Side-chain swaps in a minibinder against a bacterial N-acetyltransferase

The surface covered by the binder on this bacterial N-acetyltransferase comprised an exposed strand edge and a neighbouring, largely hydrophobic patch of helices and loops. All structures were predicted, and every change in binding was a model's judgement of them, with nothing measured.

Target sequence: MILAQGSKVKLRTIGVRDLKAATRHKFTLSITEPMTDPDWARSVLDQTGFWTNTAGACAIEADDRLIGTLQFYGAGPGVHGLELGYILHDEADRGKGYASEALRLFSDLLFAEHPECHRLQLIIETWNDASARLAENCGYASEGILRKAGYSSPDQPADCFVYSRVRD

Starting binder, 79 residues: SRVNVTISLEEARELAEIAVAEGFSRDDPEVVDRLRELASEFGIDREAADALLDVLAAGVRAGLSPDQMDLFALAFGRN

In silico complex, binder last:
Amino acid sequence: MILAQGSKVKLRTIGVRDLKAATRHKFTLSITEPMTDPDWARSVLDQTGFWTNTAGACAIEADDRLIGTLQFYGAGPGVHGLELGYILHDEADRGKGYASEALRLFSDLLFAEHPECHRLQLIIETWNDASARLAENCGYASEGILRKAGYSSPDQPADCFVYSRVRD
Amino acid sequence: SRVNVTISLEEARELAEIAVAEGFSRDDPEVVDRLRELASEFGIDREAADALLDVLAAGVRAGLSPDQMDLFALAFGRN
Repeated sequence: MILAQGSKVKLRTIGVRDLKAATRHKFTLSITEPMTDPDWARSVLDQTGFWTNTAGACAIEADDRLIGTLQFYGAGPGVHGLELGYILHDEADRGKGYASEALRLFSDLLFAEHPECHRLQLIIETWNDASARLAENCGYASEGILRKAGYSSPDQPADCFVYSRVRD
Repeated sequence: SRVNVTISLEEARELAEIAVAEGFSRDDPEVVDRLRELASEFGIDREAADALLDVLAAGVRAGLSPDQMDLFALAFGRN
């Protein structure tokens, strides 16, 4: 099911055919409360393709092929809003405006579908300059640094930038 | 609340295949130990491993195949 469409990319629900893109690259999997509920797990596969009101994910498609994913979940205890994550699976798909258009489409979609939401946020490890520039290009403002909040290297956690996009 | 796990799709598939083949639940200490050991070999710390085991147990309880469980790793993997 198509969730949003731009000139370069479309956002759509994820399906089993998307698993053909095997990768050895490590990434961060963010486990949130709904994922440990078997009723929620069955529901997202059978009915929504990982697109629910409380958490969701979508495929980024360019030229009829999967190039990455976007996801959202609650921003966390004591924080209003939604947090977003993304990945492009192949370096060859970087630098073409795909992630920028995808993040803009996804941000607009989340605000449209969540009228109670006033804040979207991105938590970006400080070594990841490309993601920081992406956030800025998509209208996200820097709010500061969370010290030692990194997630990709638990033995040596990096600092993280906090970026947000807000509305009235 | 939220626990982050550093993993690849290959590593997630290995864990999912064991969980499905064993009919994994958290009440099976031998399978818990086996999955924890494999997660440790992948460089996953104990807290992250336990969170991942809860996801795997939920998936098995829901009747998901290894492919369907791998969709969670694909869907929620991020930079």

The binder's single strand paired with target F27, L29 and I31. Its third and fourth helices covered the patch around target M35, W40, L45 and F50, and its tail reached target Q71 and Y86. Each mutant was made from and compared with the reference, meaning the best design up to that point.

1. L64I+Q68I altered a loop residue and a fourth-helix residue, both resting on target L45. The mutant underperformed in silico and was dropped. Both isoleucines still met L45, and I64 also reached target A41. Branching close to the backbone may have suited one site poorly, but the contacts gave no clear explanation.

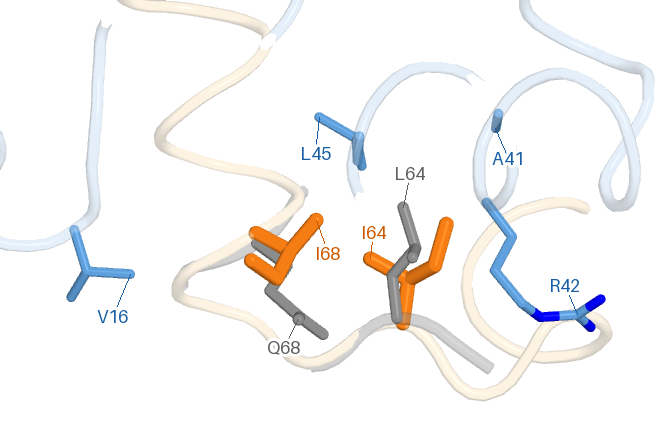
L64I+Q68I near target A41 and L45, with old side chains in gray, new ones in orange and target residues in blue. In every panel, a dashed line is a polar contact in that particular model; the text goes by what most predictions agree on, which may be fewer bonds.

2. N79H replaced the binder's last residue, which lay against target I87 and hydrogen-bonded through its backbone to Y86 and Y151. The predicted effect was strongly negative. Histidine stayed near Y86 and I87 but bonded to target T69 and Q71 instead, suggesting that the ring had pulled the tail out of its backbone pairing.

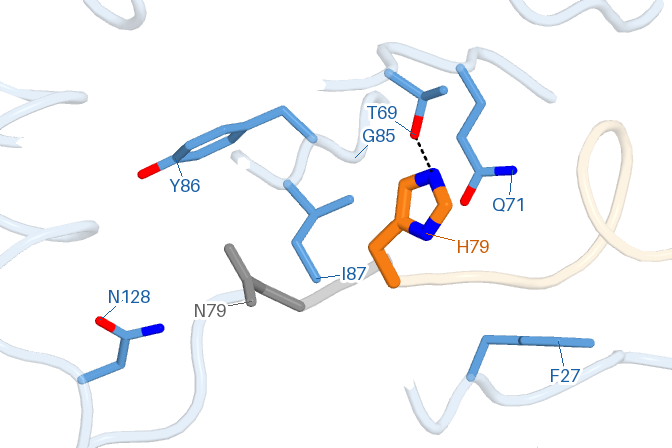
N79H among target T69, Q71, Y86 and I87.

3. R78L removed a tail arginine that paired with the backbone of target T28, touched Y151, hydrogen-bonded to Y73 and formed a salt bridge with E83. By the model, this mutant was far less likely to bind. It could not be placed reliably on the target, perhaps because leucine lacks the reach and polar tip of arginine.

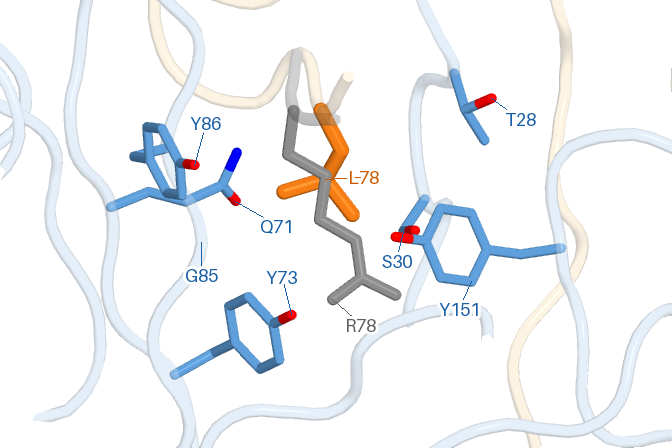
R78L beside target T28, Y73 and Y151.

4. N4D+G59L changed a strand asparagine, which touched target T28 and Y151 and hydrogen-bonded to S30, and a third-helix glycine with no consistent target contact. The mutant outperformed the starting design in silico and became the reference. D4 kept the S30 bond and lay against T28 and S30, while L59 only grazed target A41. Binder T6 also gained a hydrogen bond to T28. Better strand contacts or a steadier helix without glycine could have been responsible, but neither swap was tested alone.

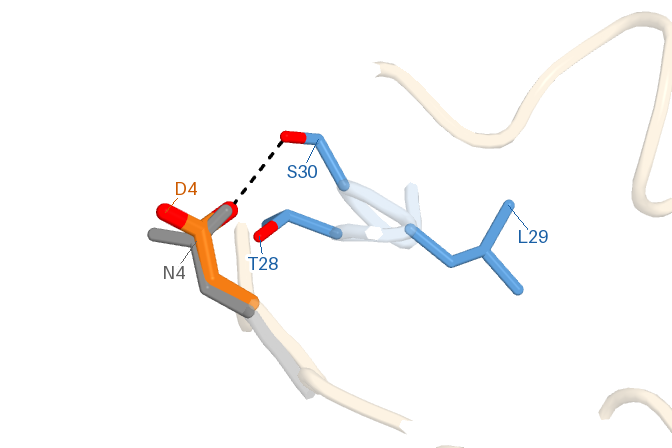
N4D beside target T28, L29 and S30, with the old binder superposed on the mutant's pose.

5. V5H+L9Q altered a strand valine, paired with target L29 and resting on I31, and a first-helix leucine lying on target F27. The result was expected to be a much weaker binder. No dependable complex emerged, plausibly because polar side chains made poor partners for these hydrophobic residues.

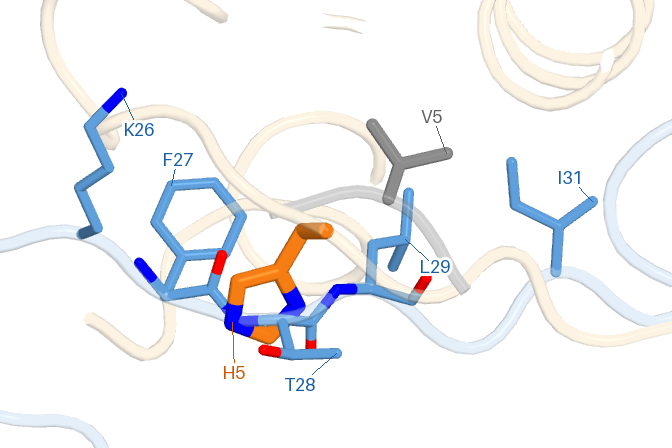
V5H near target L29 and I31, with the mutant superposed on the reference pose.

6. S8Y+L71I changed a strand serine beside target K26 and a fourth-helix leucine set among target I14, G15, V16, L19 and F50. The modelled interface deteriorated sharply, leaving the binder's position uncertain. Tyrosine may have been too bulky, or isoleucine poorly shaped for the leucine's niche.

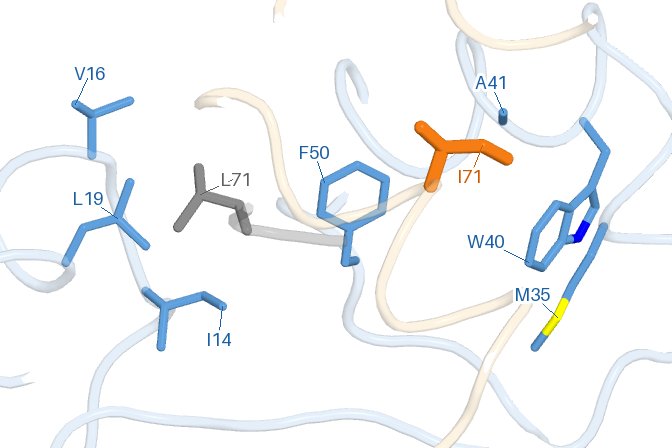
L71I near target I14, V16, L19 and F50, overlaid on the reference pose.

7. A62S+R78L replaced a third-helix alanine, which touched target P38 and bonded through its backbone to R42, and the tail arginine, now paired with target T28 and leaning on Y73. The mutant underperformed heavily in silico. S62 preserved the alanine's contacts, while L78 kept the backbone pairing but left Y73 for target Q71. Given mutant 3, the missing arginine was the likelier cause.

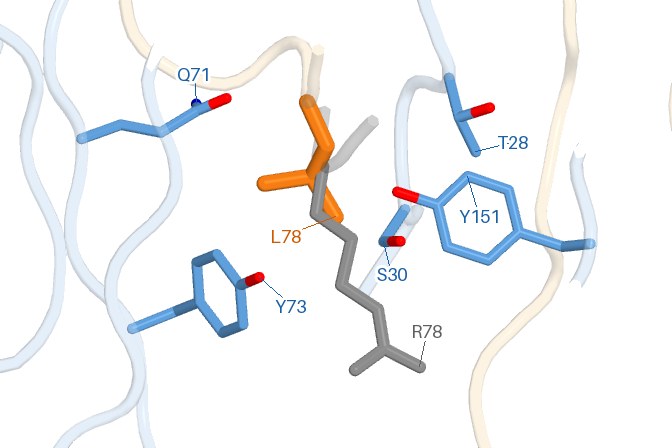
R78L with target T28, Q71 and Y73.

8. D70V+F72M altered the fourth helix, where D70 touched target L19 and F72 nestled among target L29, M35, W40 and F50. The predicted effect was large and negative. V70 still met L19, and M72 retained W40 and F50 but exchanged L29 and M35 for A41 and V44. A flexible methionine may have filled this hollow less well than a ring, although valine, a poor helix former, could also have contributed.

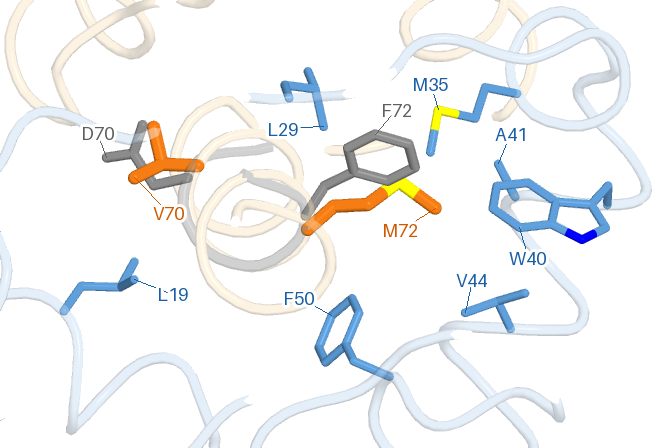
D70V+F72M among target L19, L29, M35, W40 and F50.

9. A62G+F76W changed the alanine next to target P38 and R42, and a fourth-helix phenylalanine surrounded by target M35, W40, F50, T52 and A55. Binding became far less likely, by the model, and no trustworthy arrangement was found. Tryptophan may have overfilled the site, or glycine loosened the third helix.

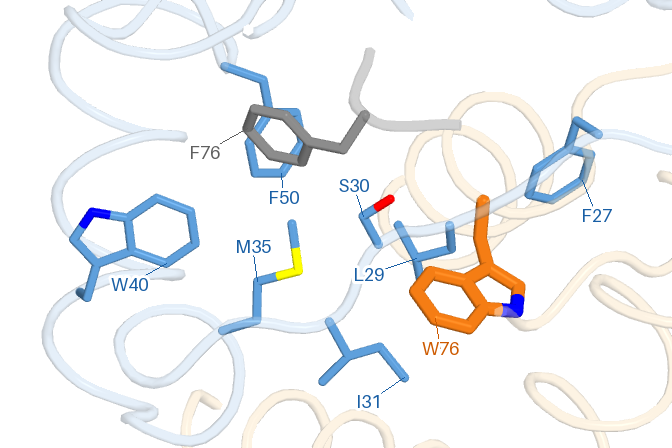
F76W near target M35, W40 and F50, overlaid on the reference pose.

10. L71F+F72M replaced adjacent helix residues that shared target F50, with L71 also facing I14 and V16, and F72 facing M35 and W40. A much weaker binder was expected. Its placement was too uncertain to assign contacts, though crowding at position 71 and loss of the ring at 72 were both plausible causes.

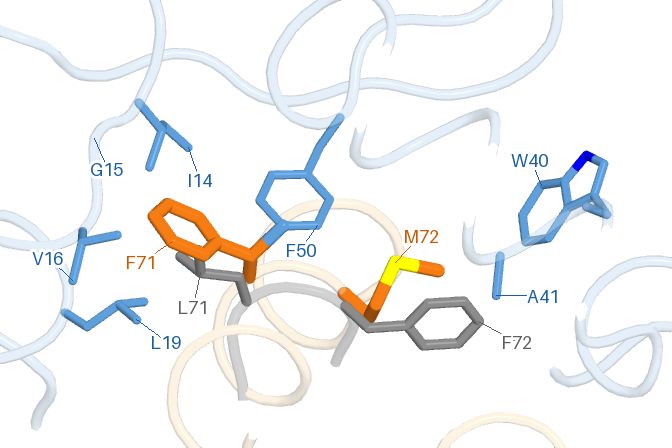
L71F+F72M near target I14, V16, W40 and F50.

11. I7P+A58L changed a strand isoleucine, which met target F27 through both backbone bonding and packing, and a third-helix alanine against target T36 and P38. The modelled interface deteriorated severely, with no convincing binding mode. Proline lacks a backbone amide hydrogen and probably disrupted the strand pairing, while leucine may have lacked room.

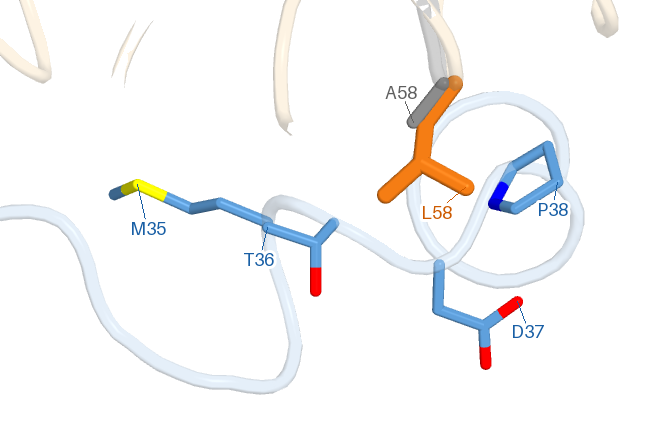
A58L beside target T36 and P38, overlaid on the reference pose.

12. V5W enlarged the strand valine that paired with target L29 and touched I31. This mutant fell far below the reference in silico and could not be positioned with confidence. Together with mutant 5, it suggested that rings fitted poorly here, even a largely hydrophobic one.

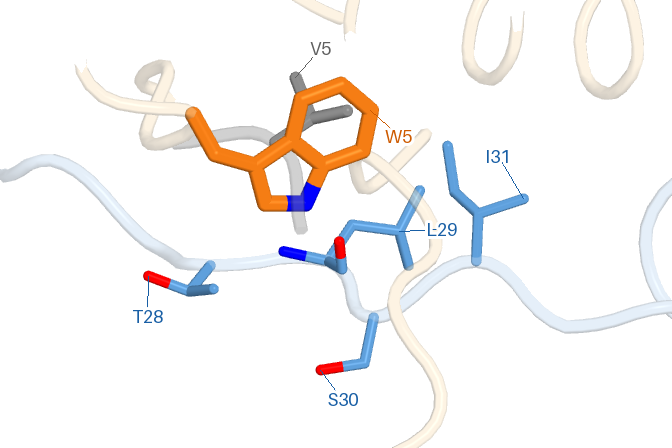
V5W beside target L29 and I31, overlaid on the reference pose.

13. D4F+L52M replaced the aspartate that touched target T28 and bonded to S30, and a third-helix leucine that only brushed target L29 and I31. The predicted effect was strongly negative, and the complex was left unresolved. Phenylalanine's side chain cannot supply the S30 hydrogen bond, a likely cost, although L52M could not be excluded.

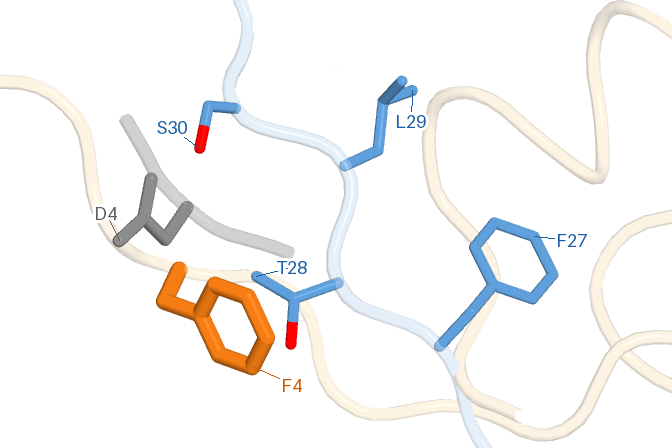
D4F beside target T28 and S30, overlaid on the reference pose.

14. L64F changed the leucine in the loop between the third and fourth helices, which touched only target L45. The mutant was expected to be a much stronger binder and became the reference, retaining N4D+G59L. F64 spanned target A41, L45 and F50, and binder Q68 also gained contact with F50. Since isoleucine had reached A41 in mutant 1 without net benefit, the ring's extension to the aromatic F50 seemed the important difference.

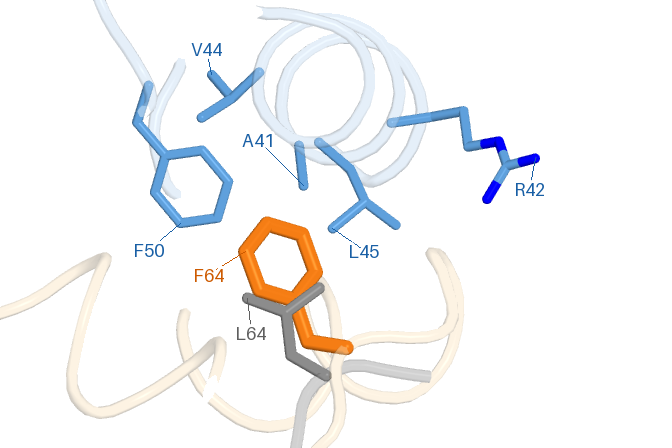
L64F among target A41, L45 and F50.

15. D4N+F72M restored asparagine at the strand position beside target T28 and S30, and removed the ring lying among target L29, M35, W40 and F50. The modelled interface deteriorated greatly. N4 kept the S30 bond and regained target Y151, whereas M72 held only W40 and F50. The loss of L29 and M35 echoed mutant 8 and pointed to methionine, though the reversion may have added to the cost.

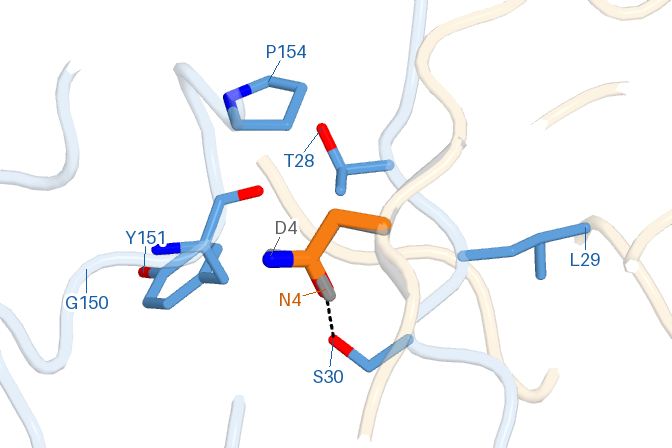
D4N near target T28, S30 and Y151, with the old binder superposed on the mutant's pose.

16. F64L+N79Q changed the phenylalanine spanning target A41, L45 and F50, and the terminal asparagine on target I87. The model judged binding much less likely. L64 retreated to L45 alone, and Q79 left I87 for glancing contacts with target R24, K26 and Q71. Undoing L64F probably explained much of the decline, with the tail's share unknown.

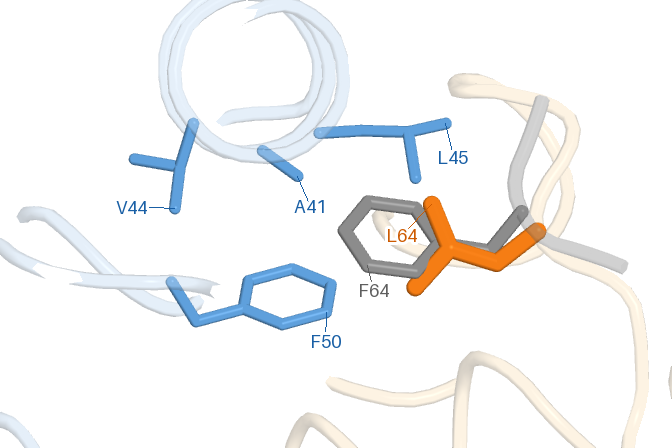
F64L beside target A41, L45 and F50.

17. E10Q neutralised a first-helix glutamate that formed a salt bridge with target R24. Predicted binding was essentially unchanged, and the reference was kept. Q10 had no lasting target contact, implying that the bridge contributed little, as is common for ion pairs exposed to water.

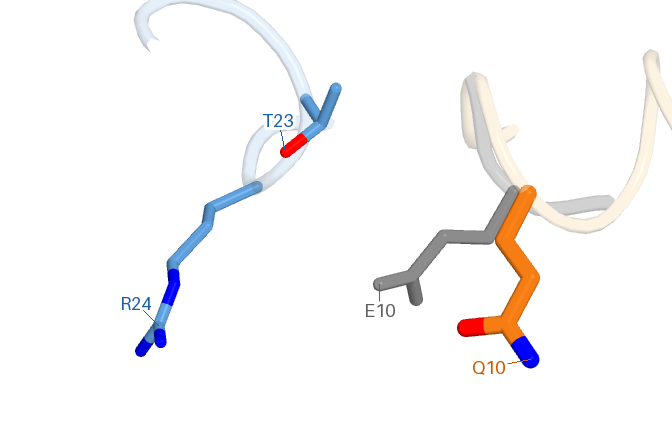
E10Q near target T23 and R24.

The best design overall was mutant 14, which carried N4D+G59L+L64F and far outperformed the starting binder in silico, with a confidently predicted interface.

Final sequence: SRVDVTISLEEARELAEIAVAEGFSRDDPEVVDRLRELASEFGIDREAADALLDVLAALVRAGFSPDQMDLFALAFGRN

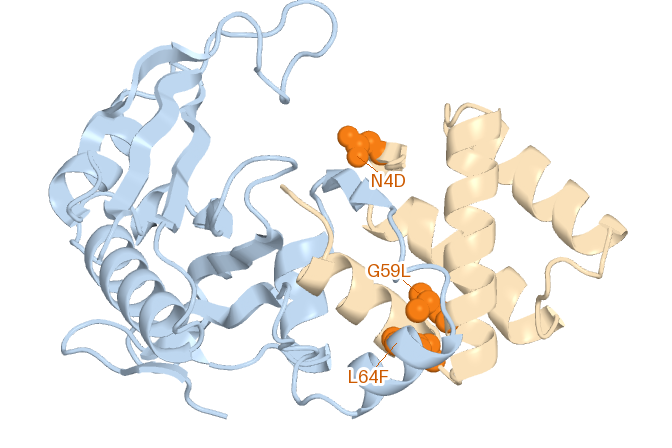
The final complex, with the target in pale blue, the binder in pale orange and the side chains changed by N4D+G59L+L64F as orange spheres.

The predictions favoured a binder that combined strand pairing along target F27 to I31 with closely fitted hydrophobic side chains around target F50. The clearest preference was for phenylalanine at binder position 64, reaching target A41, L45 and F50. Binder L71, F72 and F76 covered the adjoining surface and seemed best left unchanged, although they were only altered in double mutants. The strand was best served by a small hydrogen-bonding residue at 4, a compact hydrophobic one at 5 and an intact backbone amide at 7, with D4 and L59 supported as a pair. The tail favoured R78 and N79, whereas the charge at 10 appeared dispensable. The predictions argued directly against tryptophan at 5, leucine at 78 and histidine at 79. Less directly, they discouraged proline in the strand, methionine at 72 and larger side chains at 71 and 76.